# Recognition of an ArsR-family regulator by a nanobody

The target is an ArsR-family transcriptional regulator from an unclassified Geomicrobium, or possibly one domain of it.

Target sequence: MNPTAVFKALADDTRRQMIEMLRERNHSAGEFAAVFNMSKPSITNHLNILHGANLVYREKKGQYVIYSLNMTLLQEAMLWLQKMSKGDEQ

Starting nanobody, numbered sequentially along the chain: QVQLVESGGGLVQAGASLRLSCAASGSISSRGSYVMGWYRQAPGKQRELVAAILNAIDFENYADSVKGRFTISRDRAKNMVYLQMNSLKPEDTAVYYCNFKEFSYVDDEESWGQGTQVTVSS

Modelled complex:
């Protein structure tokens, strides 16, 4: 887990909302573009930031690219914050 | 083709509430995903998103200017979408449009309603 990349990726309200949606089910870029009323390139930039932080997986299914949440990484980030809040343990 | 009919607009005083309704009819994919939403356009301004709901998971998105005051909801059985507008401000004065966007391989399929006027007096 790269904490800098993860926290930079989560520092945006749109990207946090994308994570909320992905907790419910997988989504395509088109679904994100429509619900946020953003262009496909703008949505793709957000998704690339999430993917670069390993917060999402992407899979081509036919002509669509489907994104899914990497819950394991989110759980690792939570544990890292918990460890930091206790102020000691390595 | 999806047809949209809005209702519920009107003239109200600041602080009042209104509920807009949008009836969707026509060929709505039962297997697909779609977004219904509300946009508004004030004179001399661009049309802007107010609220949207993704049918598959009922995910709601709101413009910052209306968060906490407006609520989008839907009746899945009747293909209705609603906008409950509380604590209305003069800045909310606009024509409100219902929007339907269906996800397929072709992302640009969408329909608009005719619009309903909302006027909020100070």

All structures and binding outcomes here are computed predictions, with no affinity measurements behind them.

## 1. L54G and F59L

The first candidate shortened two hydrophobic side chains in the binder's CDR2. Neither had assignable contacts, because the starting design could not be placed reliably on the target. The modelled interaction got weaker. Placement remained uncertain, leaving no structural explanation, and the starting design stayed as the template, the best design so far and the basis for the next candidate.

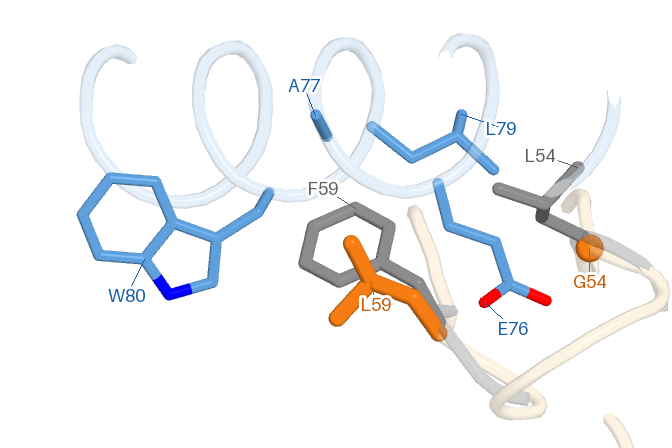
Binder F59L and L54G near target E76, A77, L79 and W80, with the old binder laid onto the new pose (old side chains gray, new ones orange, target residues blue). Dashes in these pictures mark polar contacts in a single prediction; the text follows the consensus of the predictions, so the two can differ.

## 2. S33R and D107E

This candidate put arginine in CDR1 and lengthened an acidic side chain in CDR3, again at positions without known contacts. Together the mutations were predicted to boost binding greatly, and both entered the template.

A well-defined complex emerged. Binder R33 formed a salt bridge with target E31, hydrogen-bonded to Y64 and to N26, including its backbone, and lay against E31 and I66. Arginine's reach and multiple hydrogen-bond donors suit such a site, apparently outweighing the like charge of nearby target R25. Binder E107 found no lasting partner, so R33 was the likelier contributor, although neither mutation was tested alone.

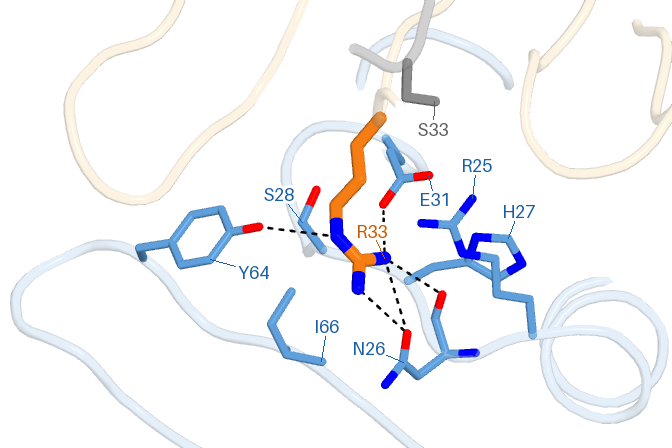
Binder S33R with target R25, N26, E31, Y64 and I66.

## 3. I57Y

In CDR2, binder I57 rested against target M21, E24 and H27. Tyrosine in its place made the modelled interaction much weaker.

Y57 added hydrogen bonds to target H27 and the M21 backbone, and contact with R25. However, binder R33 lost target Y64 and I66, and the backbone of binder R31 released target R25. The larger ring may have shifted the binder at the expense of CDR1.

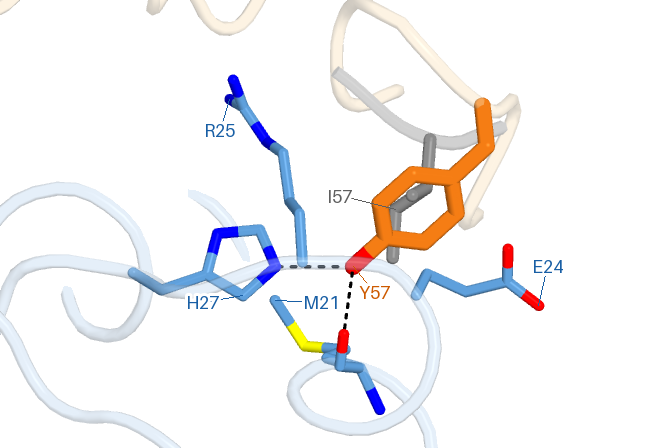
Binder I57Y with target M21, E24, R25 and H27.

## 4. R31D and R33S

Two CDR1 arginines were replaced: R31, whose backbone bonded to target R25, and R33, the salt-bridge partner of target E31. Predicted binding fell sharply.

Binder D31 made no persistent contact, while S33 managed only a hydrogen bond to target E31. Serine probably lacked the length and charge to stand in for arginine, though R31D may have shared the blame.

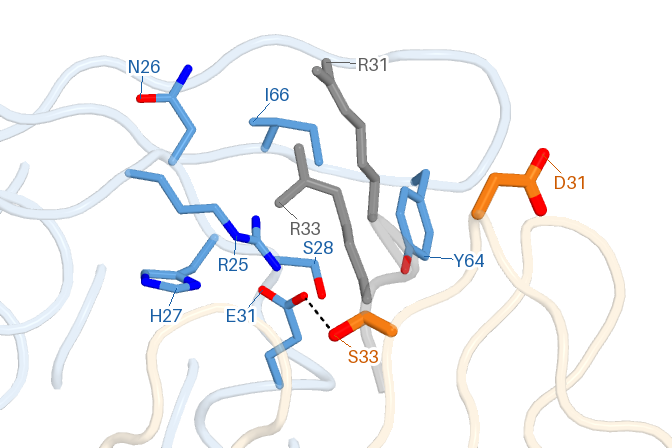
Binder R33S and R31D with target R25, N26, E31 and Y64.

## 5. R33G and F59P

Here the binder gave up R33, with its polar network, and F59, whose ring lay among target Q17, M21, V35 and F36. The pair was predicted to diminish binding severely.

No dependable binding arrangement remained. Glycine has no side chain to offer and proline cannot cover the surface of a phenyl ring, so either mutation could have been responsible.

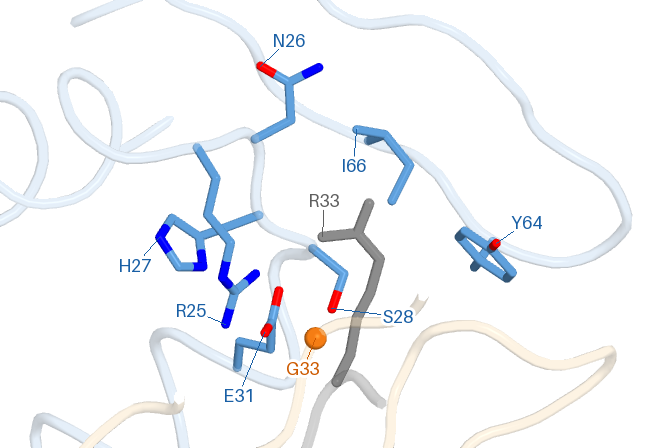
Binder R33G with target R25, N26, E31, Y64 and I66.

## 6. R33D

A single mutation reversed the charge of the binder residue that engaged target N26, E31 and Y64. The modelled interaction became far weaker, and the complex lost its definition.

Aspartate would face the acidic target E31 with a like charge and could not donate arginine's hydrogen bonds. Changing this position alone was enough to undo the predicted interface.

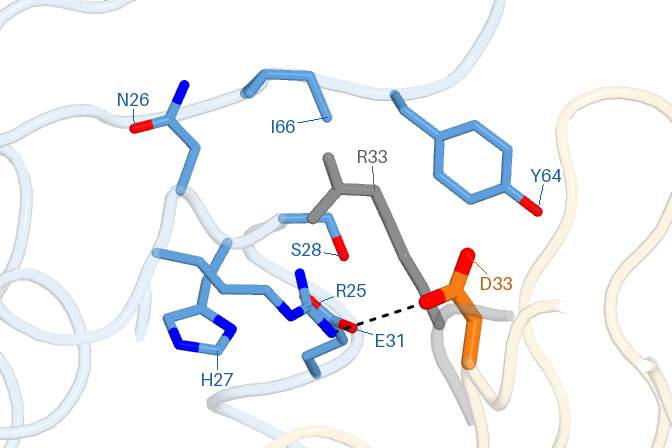
Binder R33D with target R25, N26, E31 and Y64.

## 7. R33I and F103L

Aliphatic residues replaced binder R33, the partner of target E31, and F103, a CDR3 residue lying over target G30, E31 and A34. Computed binding suffered badly.

The binder could no longer be positioned with confidence. Isoleucine cannot form a salt bridge, and leucine may cover the small target residues less well than a flat ring, but the effects were not separated.

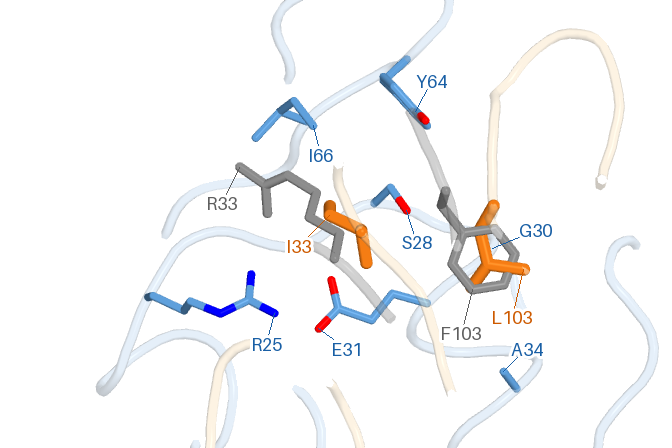
Binder R33I and F103L with target G30, E31, A34 and Y64.

## 8. G32D and Y105E

Acidic residues went into CDR1, where G32 grazed target R25, and CDR3, where Y105 leaned on target K61 and Y64. The modelled interaction got stronger, and the template took both mutations.

Binder D32 formed a salt bridge with target R25. E105 kept the tyrosine's contacts and added a backbone-to-backbone hydrogen bond with target Q63, which also bonded to binder D108 and the S104 backbone. Meanwhile, binder R31 and A56 loosened from target R25, and R33 lost its hydrogen bond to target Y64. Each new acid sat beside a basic target residue, so either or both may have helped.

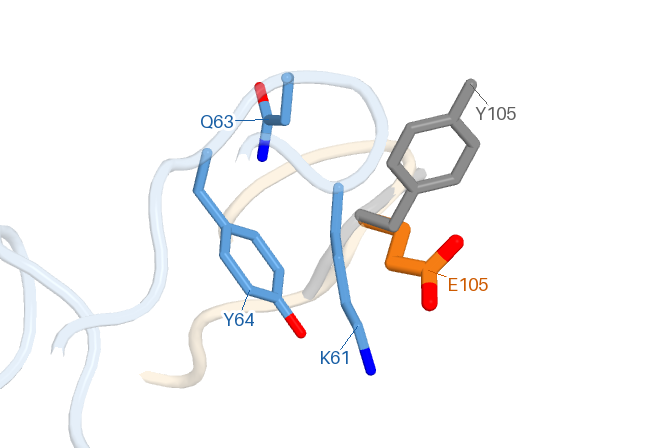
Binder Y105E with target K61, Q63 and Y64.

## 9. A56P

Binder A56, in CDR2, now only brushed target R25. Proline was predicted to boost binding and was carried forward.

Its ring settled against target R25. The added contact probably helped, and proline's restricted backbone may also have steadied the loop.

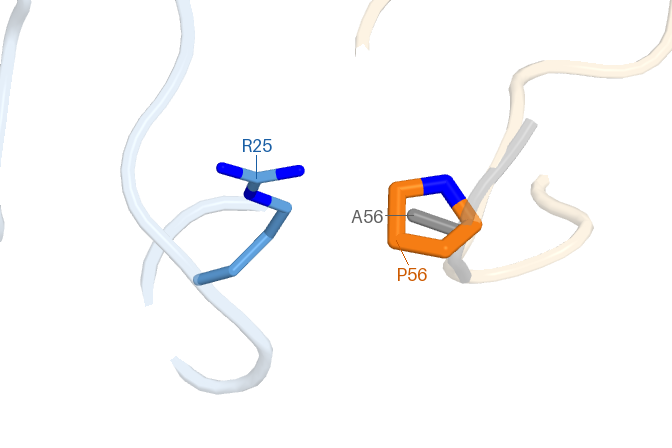
Binder A56P with target R25.

## 10. D32F and E107L

Hydrophobic residues replaced binder D32, paired with target R25, and E107, at the fringe of target Q63. A much weaker modelled interaction resulted.

Neither newcomer held a contact. The binder gained contacts with target N37 and A34, but its L54 and N61 left target V35, and its F103 left target E31. Losing the salt bridge was a plausible cause, though not an isolated one.

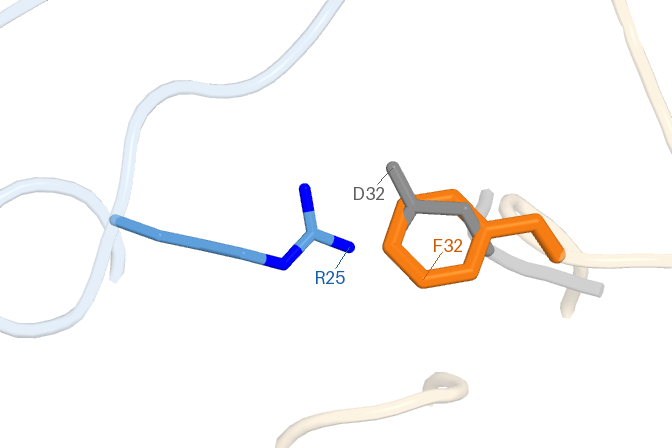
Binder D32F with target R25.

## 11. F59N and D108S

Small polar residues replaced binder F59, on the patch around target M21 and F36, and D108, hydrogen-bonded to target Q63. This was predicted to diminish binding greatly.

The model no longer settled on a trustworthy complex. Asparagine is a poor match for a largely hydrophobic patch, and serine may have been too short to reach target Q63.

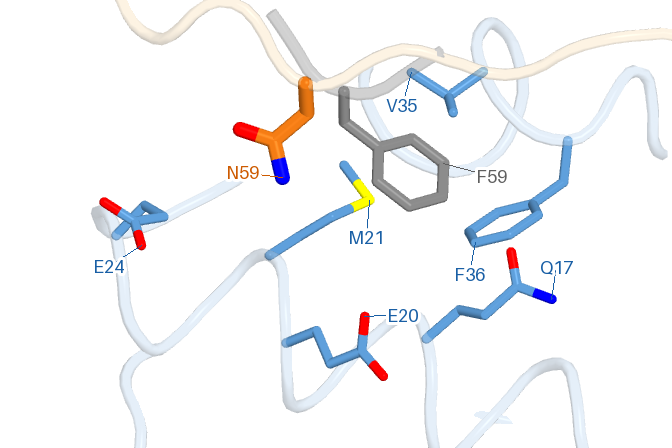
Binder F59N with target Q17, M21, V35 and F36.

## 12. F103Y and S104E

This candidate added a hydroxyl to binder F103, over target G30, E31 and A34, and a charge at S104, whose backbone bonded to target Q63. Predicted binding dropped steeply.

With the binder's position now uncertain, no contacts could explain the loss. Crowding by either larger side chain was one possibility.

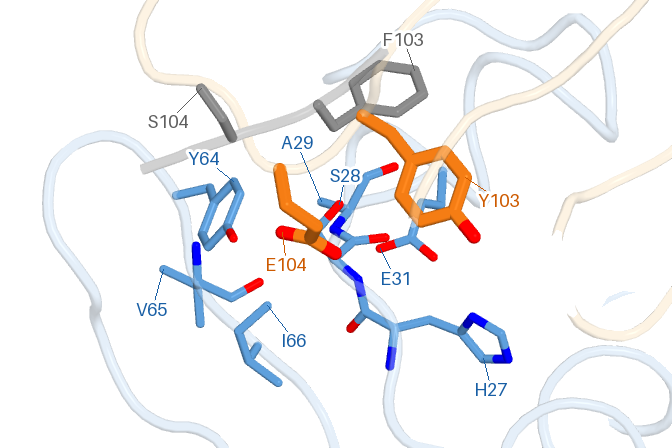
Binder F103Y and S104E, laid onto the earlier design's pose, with target S28, A29, E31 and Y64.

## 13. S104G

Glycine removed the side chain of binder S104, which held target Q63 through its backbone. The modelled interaction weakened.

That hydrogen bond survived, so the contacts did not account for the result. Serine may support a CDR3 shape that the more flexible glycine holds less well.

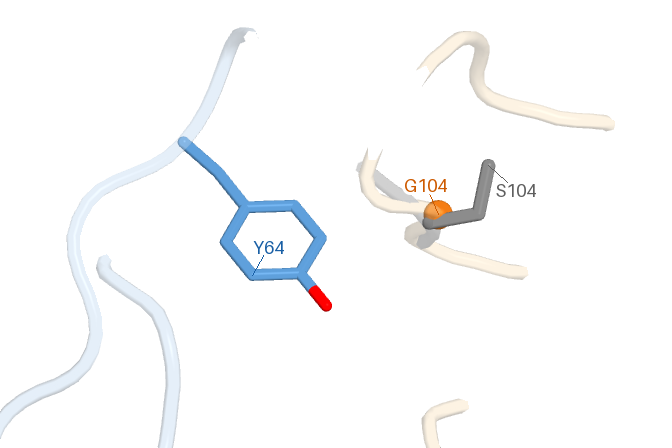
Binder S104G with target Y64.

## 14. S104N and D108E

Binder S104 and D108, both hydrogen-bonded to target Q63, received larger side chains. The combination was predicted to diminish binding.

N104 merely skimmed target Y64, and E108 turned to a salt bridge with target K40. The new ion pair apparently did not make up for the bonds lost at Q63.

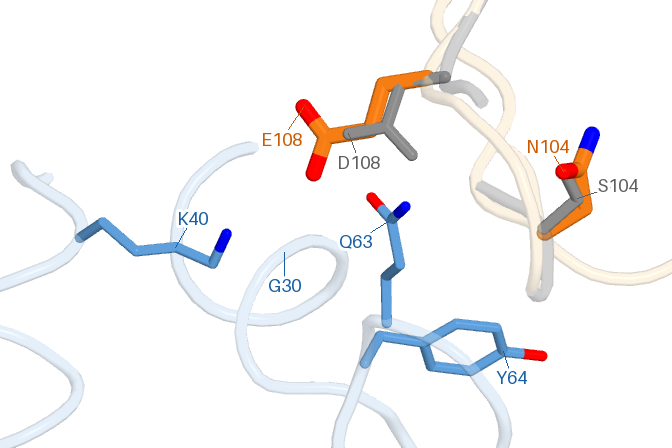
Binder D108E and S104N with target K40, Q63 and Y64.

## 15. F59M

Methionine, flexible but still hydrophobic, replaced the binder ring that spanned target Q17, M21, V35 and F36. The modelled interaction got far weaker.

M59 touched only target M21 and E24. Despite new contacts elsewhere, binder D32 lost its salt bridge, A52 left target V35, and I57 left target M21. Hydrophobicity alone seemed insufficient: the broad, rigid ring probably helped seat the whole binder.

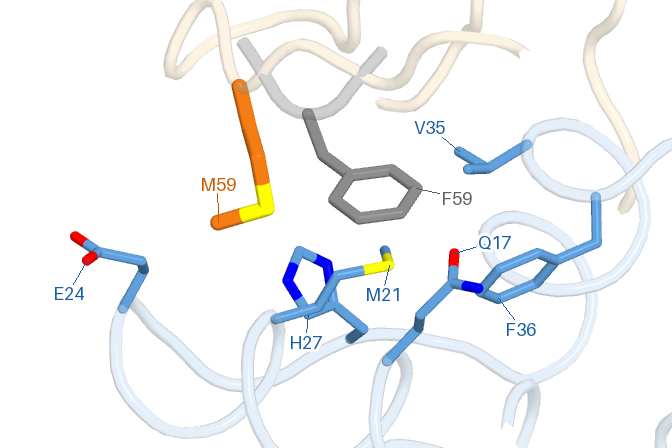
Binder F59M with target M21, E24, V35 and F36.

## 16. R33S and K101I

Serine was tried again for binder R33, which engaged target N26, E31 and Y64, along with isoleucine for CDR3 residue K101, which scarcely reached target A34. The predicted loss of binding was large.

I101 stayed equally marginal. S33 hydrogen-bonded to target R25 and E31, but the salt bridges of binder positions 32 and 33 disappeared, as did the bond from binder S104 to target Q63. Given the earlier candidates, removing arginine was the likelier cause.

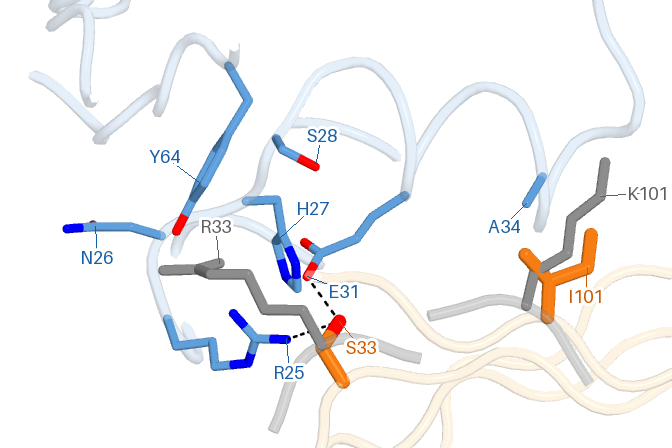
Binder R33S and K101I with target R25, N26, E31, A34 and Y64.

## 17. K101Y and S104M

Bulky residues replaced binder K101, at the edge of target A34, and S104, bonded to target Q63. Binding was predicted to diminish drastically.

No credible placement remained to show why. Every replacement of S104 had accompanied weaker predicted binding, but the tyrosine could also have interfered.

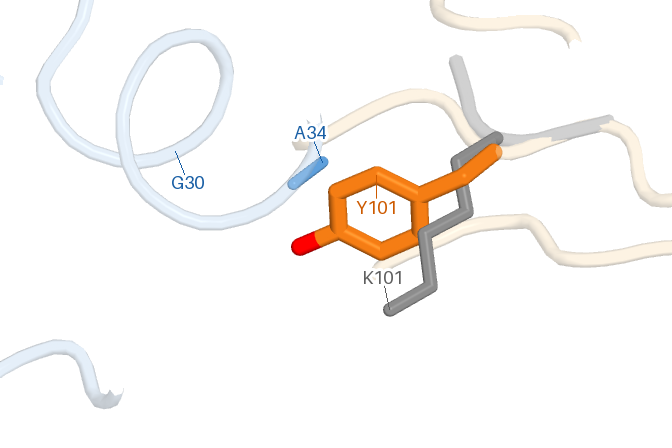
Binder K101Y, laid onto the earlier design's pose, with target G30 and A34.

## 18. L54Q

Binder L54, in CDR2, nestled against target E31 and V35. With glutamine there, the modelled interaction was much weaker.

Q54 touched target M21 and V35 and hydrogen-bonded to H27 and E31, while binder I57 lost target R25. The new bonds probably failed to repay the cost of stripping water from an amide in a partly hydrophobic site.

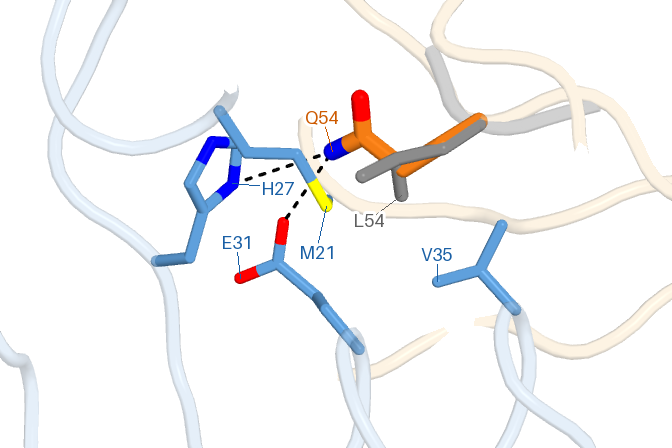
Binder L54Q with target M21, H27, E31 and V35.

## 19. E105R

This mutation reversed the charge of binder E105, which lay against target K61 and Y64 and bonded to the Q63 backbone. It was predicted to diminish binding substantially.

R105 still touched both K61 and Y64, but placed a positive charge beside the lysine. Binder residues 104, 105 and 108 all lost their hydrogen bonds to target Q63, suggesting that repulsion had displaced the loop.

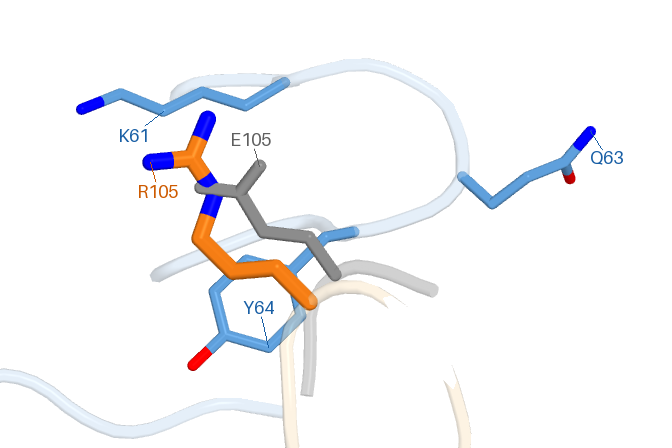
Binder E105R with target K61, Q63 and Y64.

## What the target wants from a binder

The best design was candidate 9, carrying G32D, S33R, A56P, Y105E and D107E. Its interface was confidently modelled, and its predicted binding was far stronger than that of the starting design.

Final sequence: QVQLVESGGGLVQAGASLRLSCAASGSISSRDRYVMGWYRQAPGKQRELVAAILNPIDFENYADSVKGRFTISRDRAKNMVYLQMNSLKPEDTAVYYCNFKEFSEVEDEESWGQGTQVTVSS

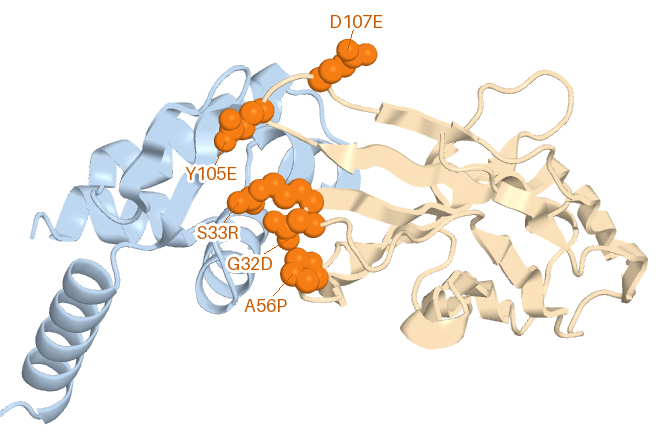
The final complex, with the target pale blue, the binder pale orange and side chains differing from the start shown as orange spheres.

In CDR1, the predictions favor complementary charges: arginine at binder position 33 for target E31 and N26, and an acid at 32 for target R25, although the acid was never tested alone.

In CDR2, they favor closely fitting nonpolar side chains: F59 across target M21, V35 and F36, L54 against V35, I57 beside M21 and H27, and P56 against R25.

In CDR3, they favor keeping the hydrogen bonds from binder S104, E105 and D108 to target Q63, with an acid rather than a base beside target K61. Binder F103 covers target G30, E31 and A34, though it was only ever changed alongside another residue.

The predictions argue against removing R33, exchanging the F59 ring for a flexible or smaller group, replacing S104, or putting a positive charge at 105. They also discourage trading nonpolar fit for extra hydrogen bonds, as Y57 and Q54 both did with a large loss in modelled binding.